# Side-chain changes in a minibinder against Alistipes ribonuclease P protein

The starting design was a 67-residue helical minibinder, modelled against the protein component of ribonuclease P from Alistipes.

Target: MSQIEPATLPKSERLHSLAAVRRLFTDGDSGFVYPFRYNVFIESSTSPSVEVLFSVPKRNHKRANKRNLLRRRTKEAYRLNKSTLSAAAQAKGVSVDISFVYSTKEVLPYKTIANAVSKILAEIALRA

Starting design: NNLSEEERRRREEAEKDMRFLISLAADFMDSEEEYQRIASAAIEAVNSPDPEAELERVNQELLKSMQ

Computed backbone of the complex, before any changes:
Amino acid sequence: MSQIEPATLPKSERLHSLAAVRRLFTDGDSGFVYPFRYNVFIESSTSPSVEVLFSVPKRNHKRANKRNLLRRRTKEAYRLNKSTLSAAAQAKGVSVDISFVYSTKEVLPYKTIANAVSKILAEIALRA
Amino acid sequence: NNLSEEERRRREEAEKDMRFLISLAADFMDSEEEYQRIASAAIEAVNSPDPEAELERVNQELLKSMQ
């Protein structure tokens, strides 16, 4: 593991305001990297940041423990792979809002989820 | 009159937020009962004395269900 700060996902890095969520889903760029449908919105900022929303739709996974498992796997993958995007956002003076929507009925293993999250973050970092 | 125009603008934005929340609930709620509860709350919020605050409360409830 590289020489980075302990991976965390504090509340300040979680997307929460209605204005931001609406903007992300209606005006953001969308993409798909199995199993995730994702949206991204990038804007210039004097206080660059990356904020995320993770979702596992109830209609695909009716049991809360499965949804929590998939959310935990996705959050863990994000925490361990976010540094490159965070650095790019700081360097370019942008704030990045991202949604990850788990879009399969399969309960995928961590490695598959992590590979997809890593690929999404790399693609976003290139667009920043 | 500027106040009337600002009130109309705020109402239009609140209605956009309401429609968005209803659409998001349709995508993520797994029962008609939960969907109707969120949709009703969003409609009530638009007609409340403080639509922006109430719509944000509905948003937080929906996000908690999604996360």

Every structure and outcome here was computed, and no binding was measured.

The binder sat on the target through helices 1 and 3. From helix 1, F20 lay against target L18, V21, R22, F25 and T26, while E13 and D17 formed salt bridges with target R22, and F28 reached target P57 and V101. From helix 3, E56, N59 and Q60 hydrogen-bonded to the target backbone at H16 and L18. Each variant was built on and compared with the baseline, the best design up to that point.

## E13S and L63F

Binder E13 paired with target R22, and binder L63 nestled against target H16, V21 and L53. With serine and phenylalanine in their places, the variant came out behind in the prediction. It could not be placed reliably. Losing the charge pair or crowding the leucine's site could each have been responsible.

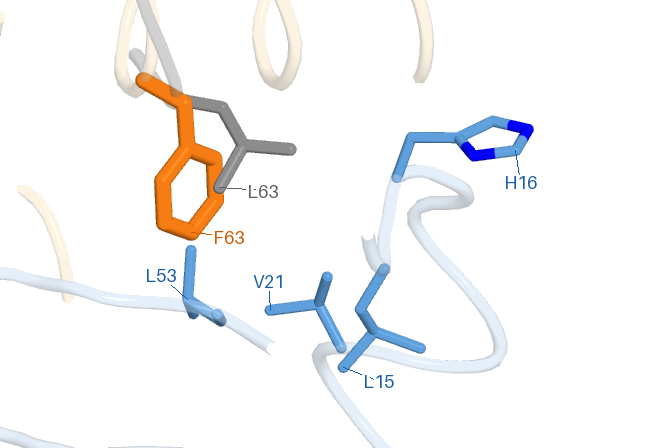
L63F, overlaid on the earlier pose near target L15, H16, V21 and L53, with the old side chain gray, the new one orange and target residues blue. Here and below, any dashes link polar atoms that lie close in one sampled model; the text follows the consensus of the predictions, so the two can differ.

## E56F

Binder E56 rested on target S17 and L18 and hydrogen-bonded to the L18 backbone. Phenylalanine here was expected to make a weaker binder, and its binding position was uncertain. The ring cannot replace the carboxylate's hydrogen bond, a plausible reason for the loss.

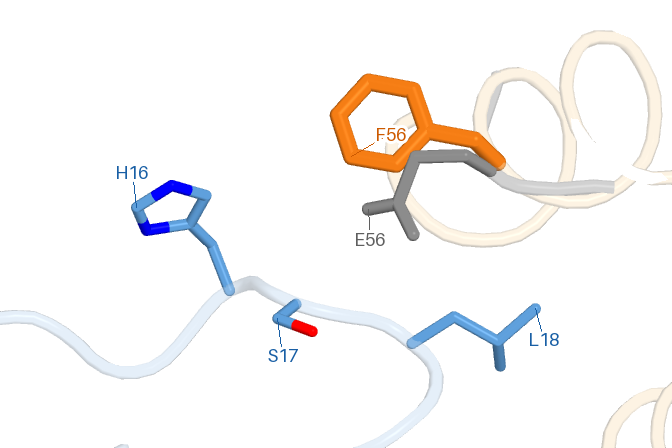
E56F beside target H16, S17 and L18.

## L24M and S65L

Binder L24 only grazed target V21, as binder S65 did target K58. Changing them to methionine and leucine put the variant ahead in the prediction, and it became the baseline. M24 reached target F25, while L65 remained marginal. Methionine's longer, flexible chain may have fitted the aromatic surface better, though neither change was tested alone.

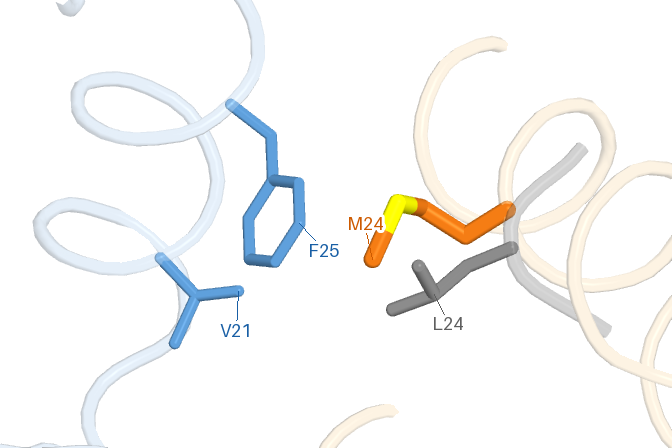
L24M with target V21 and F25.

## F20I, M24F and Q60R

Binder F20 covered the target patch around V21 and F25, M24 met target F25, and Q60 bonded to the backbone of target H16. Isoleucine, phenylalanine and arginine together gave a much weaker expected binder, with no dependable placement. Moving the ring one helical turn may have spoiled the fit, but arginine near a basic target was also suspect.

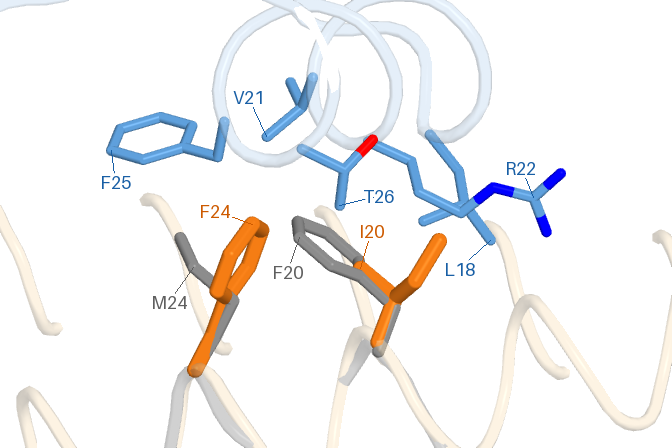
F20I and M24F, overlaid on the earlier pose near target L18, V21, R22, F25 and T26.

## F28L

In the baseline, binder F28 leaned on target F25 and V101. The leucine variant fell behind in the prediction. L28 instead touched target P57 and made a backbone hydrogen bond with target K58, while binder L63 lost target L53. The smaller side chain probably could not span the hydrophobic surface that the ring had covered.

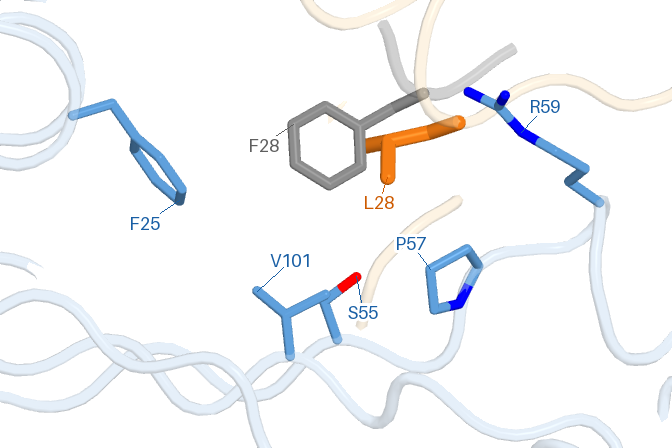
F28L among target F25, S55, P57, R59 and V101.

## F20H, E34N and N59T

This variant altered binder F20 on the hydrophobic patch, E34, which paired with target K58, and N59, which touched target L18 and bonded to the H16 backbone. It came out far behind in the prediction, without a trustworthy pose. A more polar ring, a lost charge and a branched threonine arrived together, so the cause stayed unresolved.

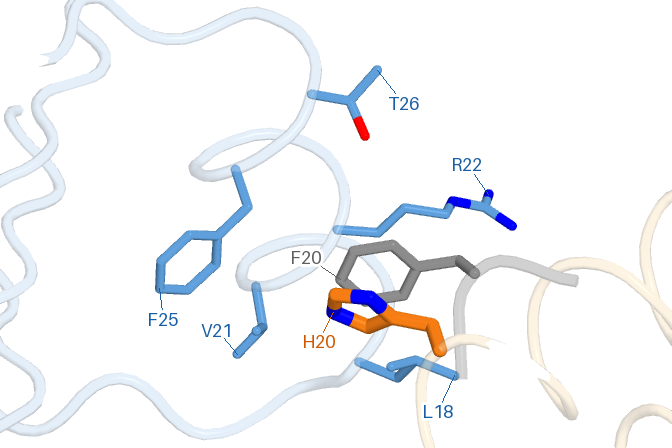
F20H against target L18, V21, R22, F25 and T26.

## L21Y and Q67W

Binder L21 contacted target L18, and the terminal Q67 brushed target F54, V56, R67 and R71. With tyrosine and tryptophan installed, much weaker binding was expected. The complex was too uncertain to interpret, although either large ring might have lacked room.

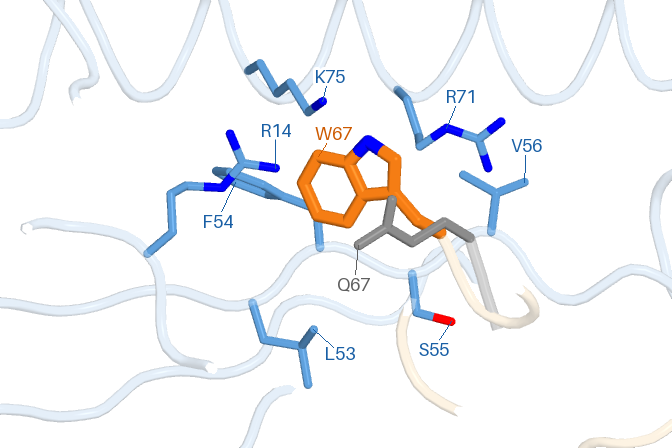
Q67W, overlaid on the earlier pose near target residues including F54, V56 and R71.

## L55Y

Binder L55 made only glancing contact with target L18. Tyrosine there left the variant far behind in the prediction, with no convincing placement. So little target contact did not explain the loss, and the leucine may instead have supported the binder's own helical packing.

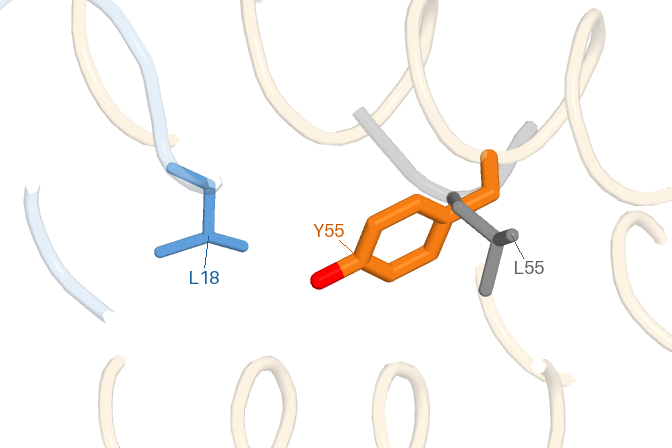
L55Y near target L18.

## D17L, D27K and Q67I

Binder D17 touched target L18 and paired with R22, D27 bonded through its backbone to target R59, and Q67 was loosely engaged. The combination of leucine, lysine and isoleucine was expected to bind more weakly. L17 kept target L18 but lost the salt bridge, K27 kept the backbone bond, and I67 met target R71. Removing a polar partner for R22 and adding positive charge near R59 may have outweighed that new contact.

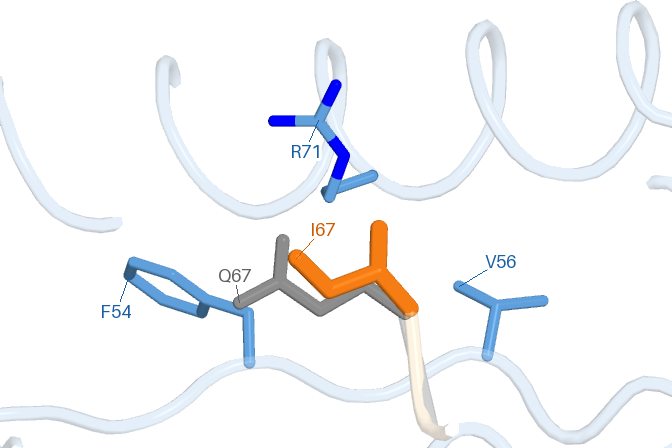
Q67I with target F54, V56 and R71.

## M24N and L63V

Binder M24 lay on target F25, and L63 on target H16, V21 and L53. Shortening them to asparagine and valine produced a much weaker expected binder that could not be positioned with confidence. Both changes removed nonpolar bulk, possibly leaving the interface underfilled.

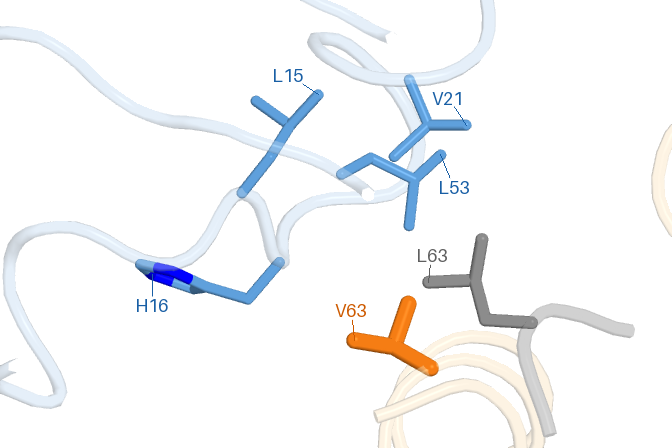
L63V beside target L15, H16, V21 and L53.

## L55D

Binder L55, at the fringe of target L18, was changed to aspartate. The prediction put this variant far behind and offered no reliable pose. Since a bulky ring and a small acid both did poorly, the leucine's shape and hydrophobicity probably mattered within the binder.

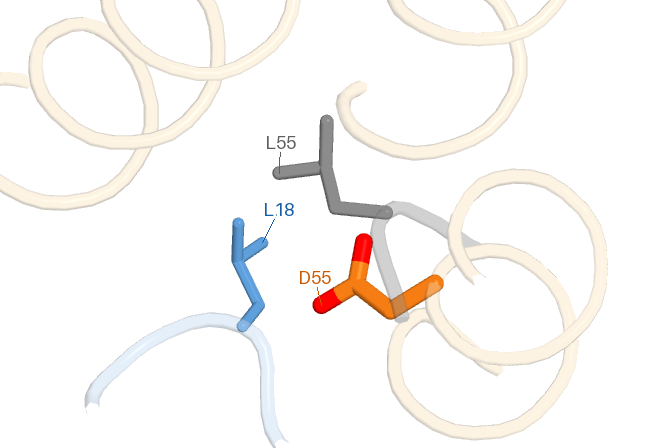
L55D, overlaid on the earlier pose near target L18.

## D17N

Binder D17, which touched target L18 and formed a salt bridge with R22, became asparagine. This variant was expected to be a stronger binder and was carried forward. N17 preserved the L18 contact and hydrogen-bonded to R22. A neutral amide may be cheaper to bury beside leucine, while still giving the arginine the polar partner that L17 could not.

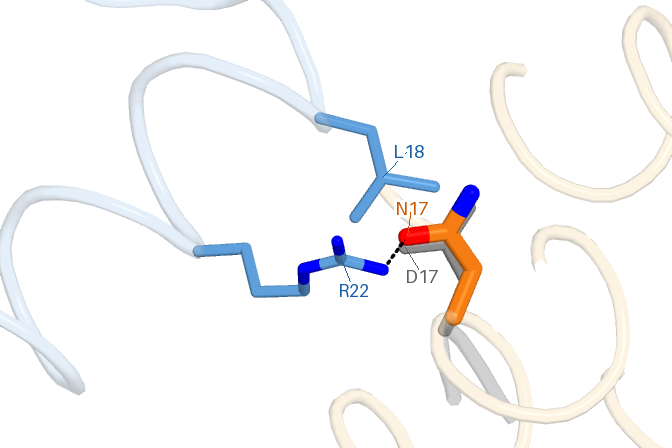
D17N with target L18 and R22.

## D27E and D30G

Binder D27 was only lightly in touch with target R59 by now, while loop residue D30 lay against target K58 and R59 and bonded to the R59 backbone. Glutamate and glycine came out ahead in the prediction and joined the baseline. E27 formed a salt bridge with target R37 and a backbone bond to R59. The G30 backbone bonded to target K62, and binder F28 regained target P57. Longer reach, a more flexible loop or both may have helped.

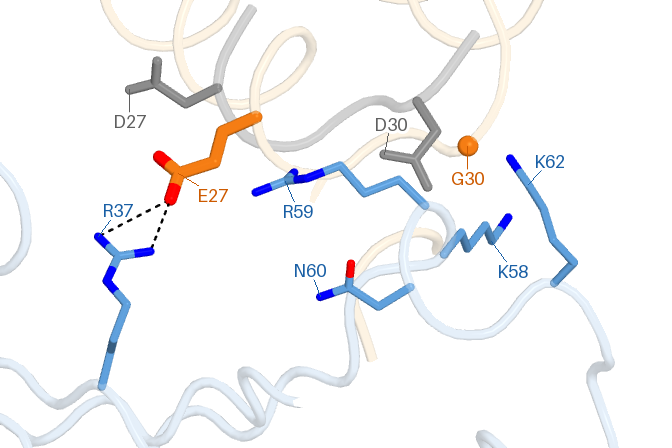
D30G and D27E among target R37, K58, R59, N60 and K62.

## M29L, E32P and N59F

Binder M29 skimmed target K58 and R59, E32 had no consistent target contact, and N59 touched target L18 and bonded to the H16 backbone. With leucine, proline and phenylalanine, stronger binding was expected, and all three were kept.

F59 gave up the hydrogen bond but spread across target S17, L18 and V21, while L29 and P32 remained peripheral. Binder E56 lost its close packing with target S17 and L18, and M24 left target F25. Added hydrophobic coverage was a plausible gain, though proline might also have steadied the start of helix 2.

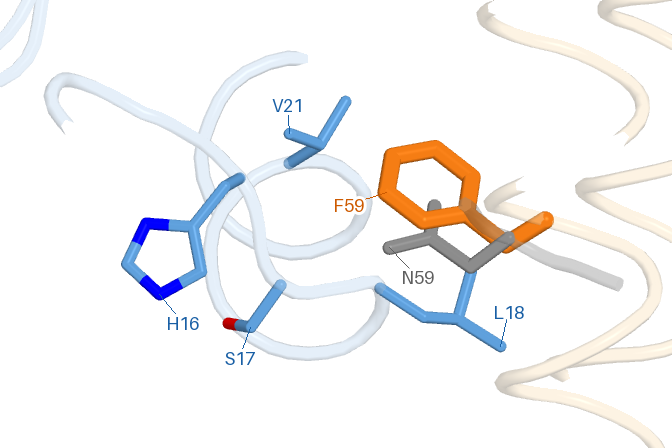
N59F against target H16, S17, L18 and V21.

## F20H and L55E

Binder F20 contacted target L18, V21, R22 and F25, with L55 still at the edge of target L18. Histidine and glutamate sent the variant far behind in the prediction. H20 retained target R22 and F25 but lost L18 and V21, and E55 stayed marginal. The thinner coverage probably hurt, but replacing L55 had already been costly on its own.

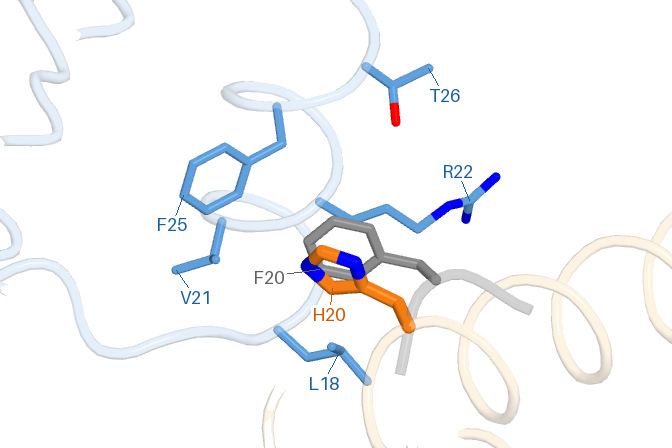
F20H with target L18, V21, R22, F25 and T26.

## F59H

Binder F59, lying over target S17, L18 and V21, was changed to histidine. A weaker binder was expected. H59 kept those neighbours and even added hydrogen bonds to the target backbone at H16 and L18. This suggested that a nonpolar ring suited the site better, perhaps because the bonds did not repay the cost of burying a polar one.

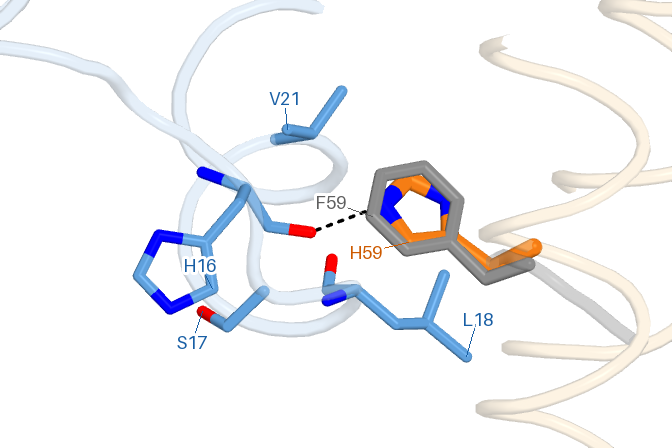
F59H beside target H16, S17, L18 and V21.

## L29K

Binder L29 had only faint contact with target K58 and R59. The lysine variant came out behind in the prediction. K29 still grazed target R59, but binder F28 lost target F25 and its backbone bond with K58, and binder G30 lost its bond to target K62. Positive charge beside this basic target loop may have displaced the neighbouring residues.

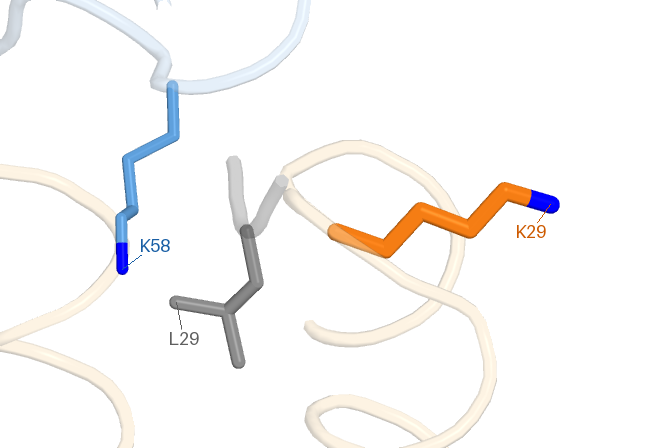
L29K near target K58.

## The accumulated changes

The best design carried D17N, L24M, D27E, M29L, D30G, E32P, N59F and S65L. It was expected to be a much stronger binder than the starting design, and its interface was predicted with confidence.

Best design: NNLSEEERRRREEAEKNMRFLISMAAEFLGSPEEYQRIASAAIEAVNSPDPEAELERVFQELLKLMQ

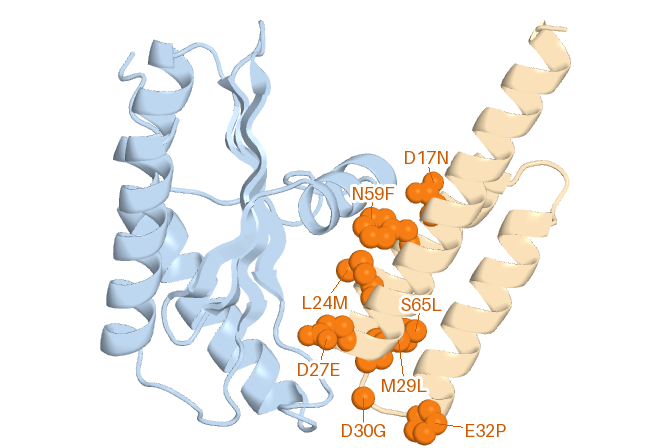
The whole complex, with the target pale blue, the binder pale orange and side chains that differ from the start as orange spheres.

## What this target wants

The predictions favored hydrophobic coverage of target L18, V21 and F25, supplied by binder F20, L21, M24 and F59, with F28 extending it to target P57 and V101. Single changes supported phenylalanine over leucine at binder position 28 and over histidine at 59. The evidence for F20, L21, M24 and L63 came only from combined changes.

Around that patch, the models favored polar partners. Binder E13 and a neutral N17 engaged target R22, E34 paired with target K58, and E56 and Q60 bonded to the target backbone at L18 and H16. Backbone bonds from binder E27, F28 and G30 held the target's basic loop at K58, R59 and K62.

The predictions argued against lysine facing that loop, phenylalanine in place of binder E56, and bulky aromatic or acidic replacements for binder L55, despite how little target that leucine touched.